Client: My target is KhpA, an RNA-binding protein from Bacillaceae: MGQTIELVKTLVKALVEHPEEVHVTEQVQEREVRFRLTVHPEDIRHVIGRRGRTIQAIRTVVAAAMASPGMRIHLEVHQREGVEE

My starting design is an antibody Fv: VH: EVQLQESGPSLVKPSQTLSLTCSVTGDSDFDFIWSWIRKFPGNKLEYMGYIYDEGSISYHPSLKSRISITRDTSKNQYYLQLNSVTTEDTATYYCASDDDDVWGAGTTVTVSS VL: DIVLTQSPATLSVTPGDSVSLSCRASQSVDKLLHWYQQKSHESPRLLIKYASTLLSGIPSRFSGSGSGTDFTLSINSVETEDFGMYFCQQLLQQPKTFGGGTKLEIK

How does it sit on the target?

Consultant: The predictions leave its placement unresolved. All structures and changes in binding here come from computation, not experiment. H: and L: mark the binder's heavy and light chains, each numbered sequentially; residues without a prefix are the target's.

Client: Might the H:F32Q variant be expected to bind more poorly?

Consultant: No; binding should be similar. This trial trades an aromatic ring in CDR-H1 for a polar amide, and neither version docks convincingly. The starting design remains the current lead.

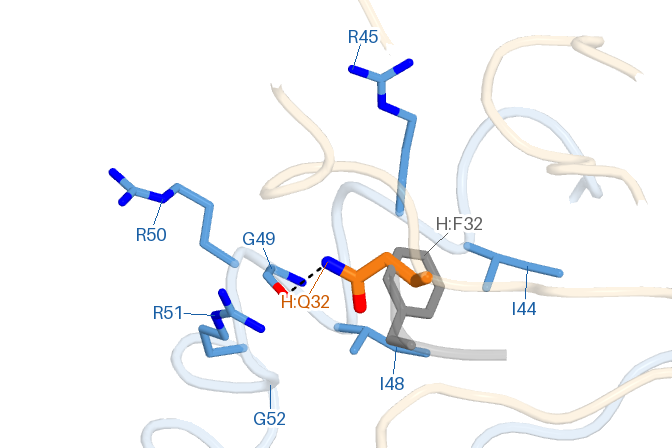
H:F32Q near target R45, I48 and R51, with the old side chain gray, the new one orange and the target's residues blue. Here and below, any dashes link polar atoms that lie close in one sampled model; some don't hold up in repeat predictions, and the text doesn't count them.

Client: Which way does L:L32H shift affinity?

Consultant: Downward; affinity likely drops. A more polar ring replaces a CDR-L1 leucine, but with the placement still unsettled, no contact explains the loss.

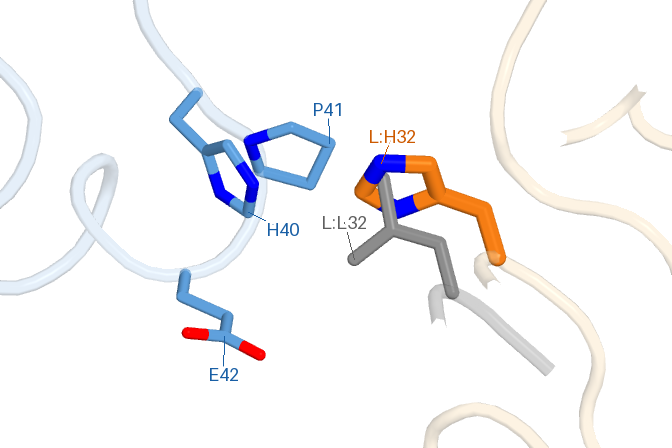
L:L32H with target H40, P41 and E42.

Client: Could L:D30V cost the binder some of its grip?

Consultant: Yes, the predicted grip loosens. Valine removes a negative charge from CDR-L1, though I cannot reliably assign either residue a partner.

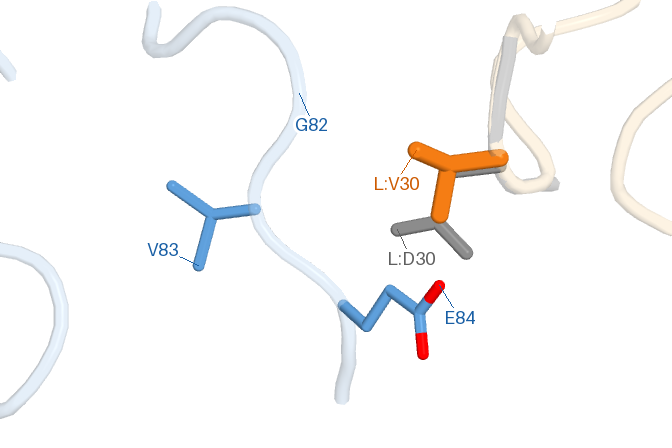
L:D30V near target G82, V83 and E84, with the old binder laid onto the new pose.

Client: Would you expect H:Y50D to bind more poorly?

Consultant: Yes, poorer binding is expected. A short acid gives up the broad ring and reach of this CDR-H2 tyrosine. What that costs at the interface is unclear without a trustworthy pose.

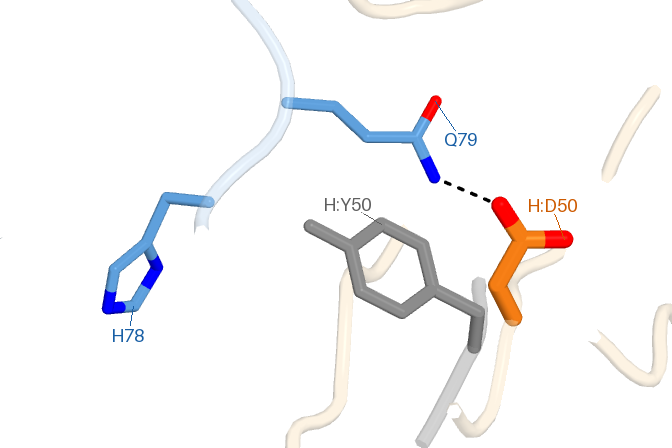
H:Y50D beside target H78 and Q79.

Client: Predict the direction for L:Q94K.

Consultant: Affinity likely falls. Lysine puts a positive charge in place of a neutral CDR-L3 amide, and the docking is again too uncertain to supply a reason.

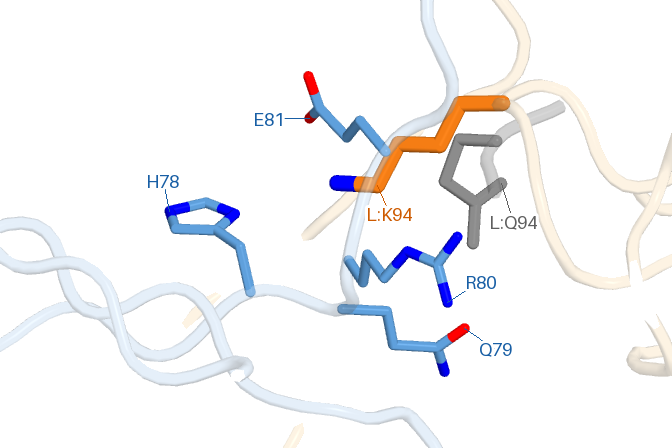
L:Q94K with target H78, Q79, R80 and E81.

Client: Could H:F30D weaken the hold?

Consultant: No, the modelled hold stays about as before. The CDR-H1 phenylalanine has no dependable placement, and the aspartate finds no lasting partner. None of these mutations is carried forward.

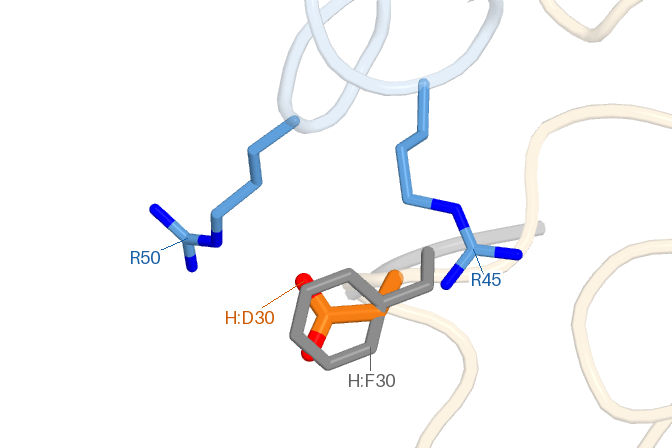
H:F30D near target R45 and R50.

Client: Might L:L32Q bind less well?

Consultant: Yes, it should bind less well. Like histidine, glutamine makes this position more polar and leaves the pose unresolved. Leucine stays.

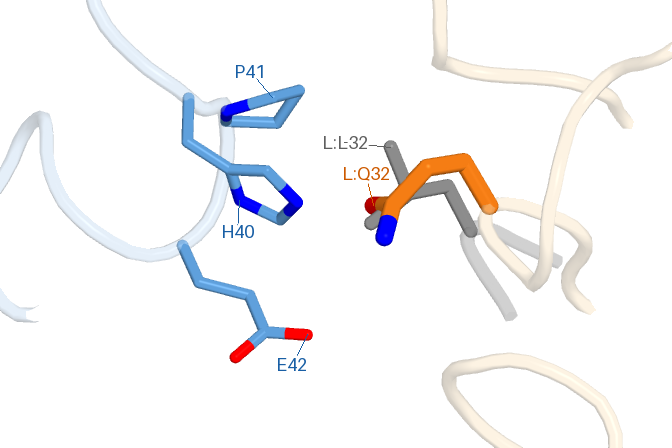
L:L32Q with target H40, P41 and E42.

Client: Where does L:L92Y take affinity?

Consultant: Upward; affinity likely rises, and the binder now settles into a definable position. The new CDR-L3 tyrosine rests against target R80 and hydrogen-bonds to it through its own backbone. A flat ring suits arginine's long chain and planar charged tip, which may help anchor the loop. This becomes the current lead.

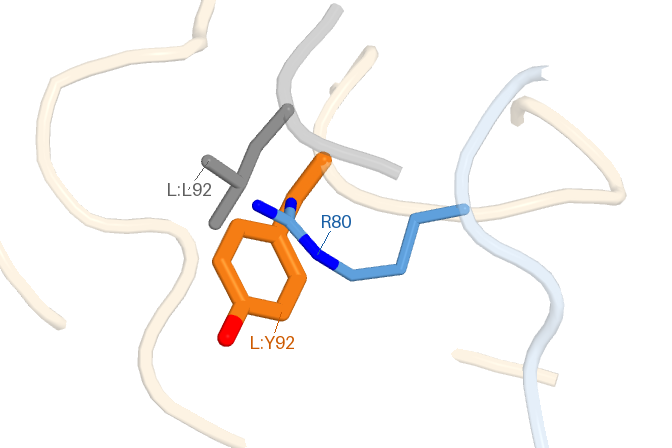
L:L92Y beside target R80.

Client: On that design, could H:Y52W cost some grip?

Consultant: Yes, the grip is predicted to slacken. Both rings lie against target I48 and V77, but with tryptophan in CDR-H2, H:F30 loses touch with R45. Perhaps the larger ring shifts the neighbouring loop without finding a new partner itself. Tyrosine stays.

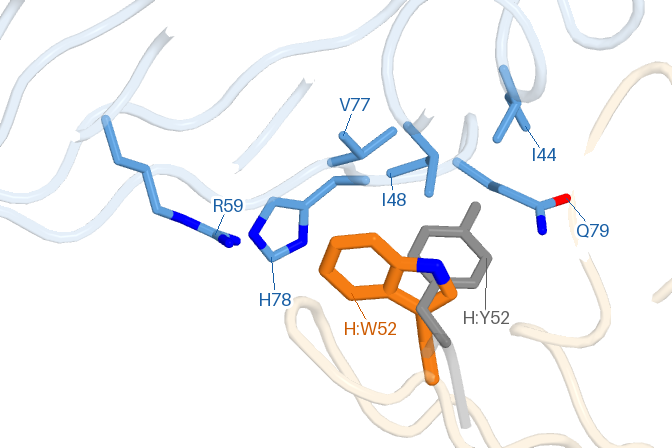
H:Y52W among target I44, I48, V77 and Q79.

Client: Might L:L32H bind more poorly than the current lead, now that L:Y92 is present?

Consultant: Yes, weaker binding is expected here too. Leucine nestles against target H40 and P41. Histidine keeps P41 and hydrogen-bonds to E21, while L:Y50 also reaches P41. However, the H40 contact goes, as does that between H:F30 and R45. The new hydrogen bond apparently does not repay the lost packing.

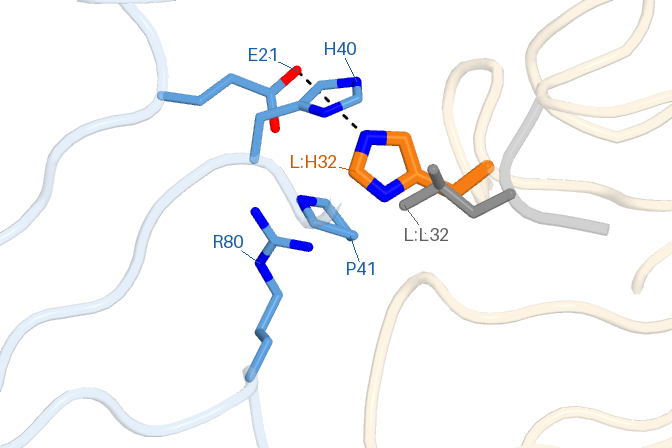
L:L32H with target E21, H40 and P41.

Client: Predict how L:L32M moves affinity.

Consultant: It likely moves down. Methionine touches H40 and P41 just as leucine does, so the contacts do not explain the drop. Taking all three substitutes together, I infer that leucine's compact, branched shape matters as well as its hydrophobicity. It is kept.

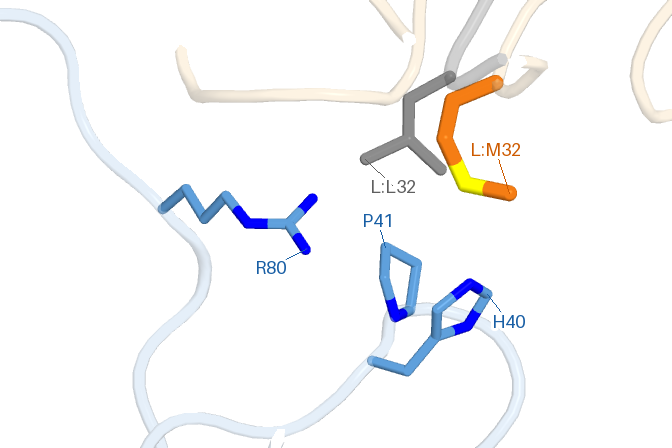
L:L32M with target H40, P41 and R80.

Client: Could H:S58Y loosen the binder's grip?

Consultant: No, the predicted grip tightens. Serine in CDR-H2 only grazes target E81, whereas tyrosine is long enough to lie against it. Elsewhere, H:D27 gains a salt bridge with R51, and H:F32 moves from R45 to R51 and G52. Both the added surface and this rearrangement may contribute. The current lead now carries L:L92Y+H:S58Y.

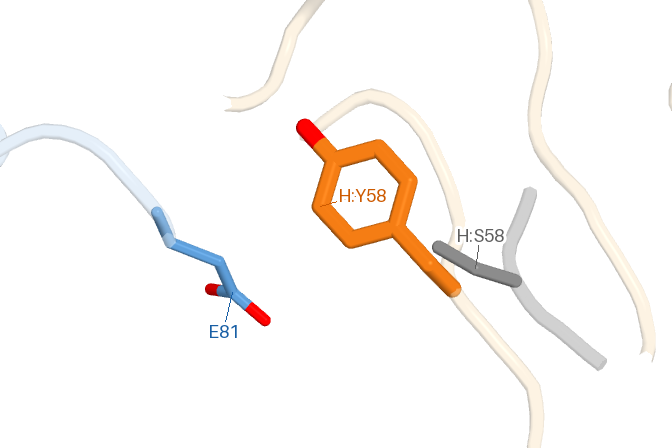
H:S58Y beside target E81.

Client: Should I expect poorer binding from H:Y52L?

Consultant: Yes, the prediction is poorer. Leucine still meets I48 and V77, H:F32 regains R45, and H:E54 touches I48. But H:D27 loses its salt bridge to R51, and H:F30 leaves R45 and G49. Both a larger and a smaller residue disturb CDR-H1, suggesting that tyrosine's particular shape helps seat the heavy chain. It remains.

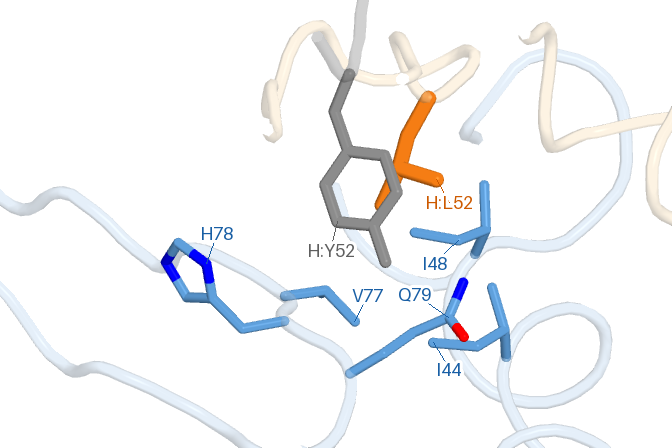
H:Y52L among target I44, I48 and V77.

Client: In which direction does H:Y58E shift affinity?

Consultant: Downward, by prediction. Glutamate replaces the ring's contact with a negative charge close to target E81, and the two probably repel. H:D27 and H:F32 both let go of R51, and H:F30 of G49. In exchange, H:F32 meets R45, L:Q93 meets E81 and L:Q94 meets Q79, seemingly too little to compensate. We keep tyrosine.

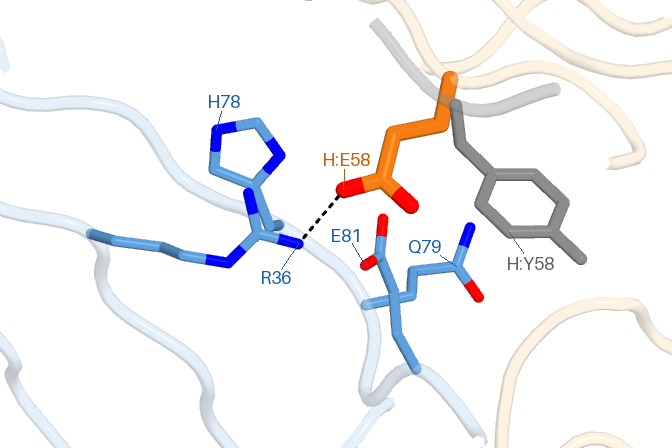
H:Y58E with target R36, H78, Q79 and E81.

Client: Could H:G55E cost it any grip?

Consultant: No, the modelled grip strengthens. Glycine has no side chain and no consistent partner here. Glutamate reaches from CDR-H2 to form a salt bridge with target R59, lies along R59 and H74, and hydrogen-bonds to the backbone of L75. Nearby, H:Y50 gains a hydrogen bond to H78, while H:Y52 gains one to Q79 and touches I44.

These gains appear to outweigh losing the H:D27 bridge to R51 and the H:F30 contacts with R45 and G49. Unlike the acid at H:58, this one faces an opposite charge. It joins the current lead.

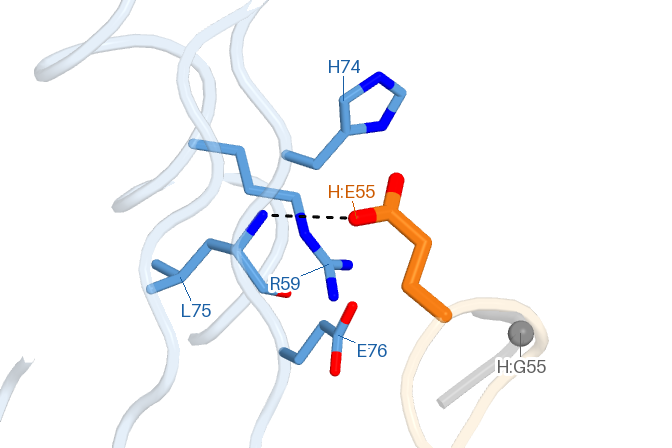
H:G55E with target R59, H74 and L75.

Client: Might the H:D53Y variant bind more poorly?

Consultant: Yes, far poorer binding is expected. This CDR-H2 aspartate also forms a salt bridge with R59. Tyrosine gives that up and leans on R51 and G52 instead. H:E55 loses H74 and its bond to the L75 backbone, while H:Y50 loses its H78 bond and picks up contact with Q79. I infer that the short acid both pairs with R59 and holds the loop in position for its neighbours. The mutation is dropped.

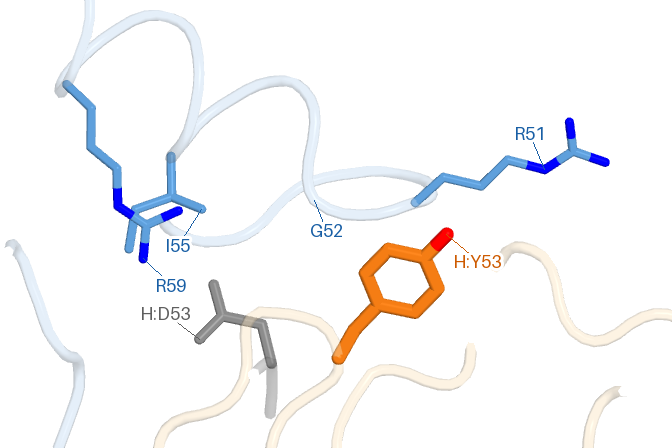
H:D53Y with target R51, G52, I55 and R59.

Client: Which design comes out best overall?

Consultant: The one with L:L92Y+H:S58Y+H:G55E. It is predicted to bind far better than the start, with moderate confidence in the modelled interface.

Its sequence is: VH: EVQLQESGPSLVKPSQTLSLTCSVTGDSDFDFIWSWIRKFPGNKLEYMGYIYDEESIYYHPSLKSRISITRDTSKNQYYLQLNSVTTEDTATYYCASDDDDVWGAGTTVTVSS VL: DIVLTQSPATLSVTPGDSVSLSCRASQSVDKLLHWYQQKSHESPRLLIKYASTLLSGIPSRFSGSGSGTDFTLSINSVETEDFGMYFCQQLYQQPKTFGGGTKLEIK

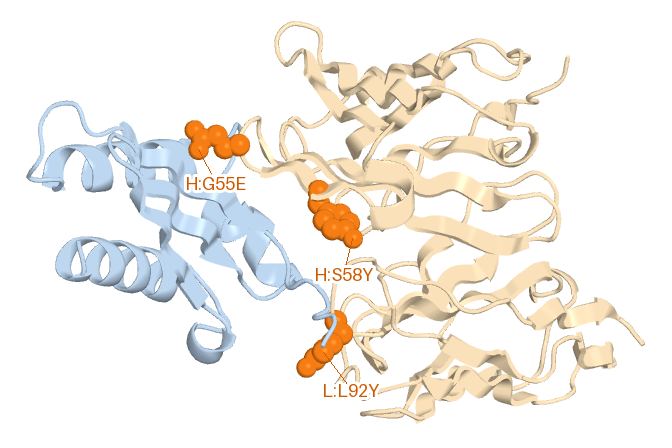
The whole final complex, with the target pale blue, the binder pale orange and the side chains that differ from the start as orange spheres.

Client: So what does this target want from a binder?

Consultant: The predictions favor acids facing its arginines, above all H:D53 and H:E55 at R59. H:D29 pairs with R50 and H:D99 with R45 too, though no trial tests those positions.

They also favor well-placed tyrosines. H:Y52 covers the hydrophobic I44 and I48 and bonds to Q79, H:Y50 bonds to H78 and the Q79 backbone, and L:Y92 and H:Y58 lie against R80 and E81. Neutral L:Q94 supplies hydrogen bonds along the loop from Q79 to G82, and branched, hydrophobic L:L32 suits P41.

They disfavor an acid at H:58 beside E81, tryptophan or leucine at H:52, and polar or more flexible replacements for L:L32. Aspartate at H:50, lysine at L:94 and valine at L:30 also fare worse, though only in a design of uncertain placement. The largest predicted penalty comes from trading the H:D53 salt bridge for a bulky ring, so preserve the acids around R59.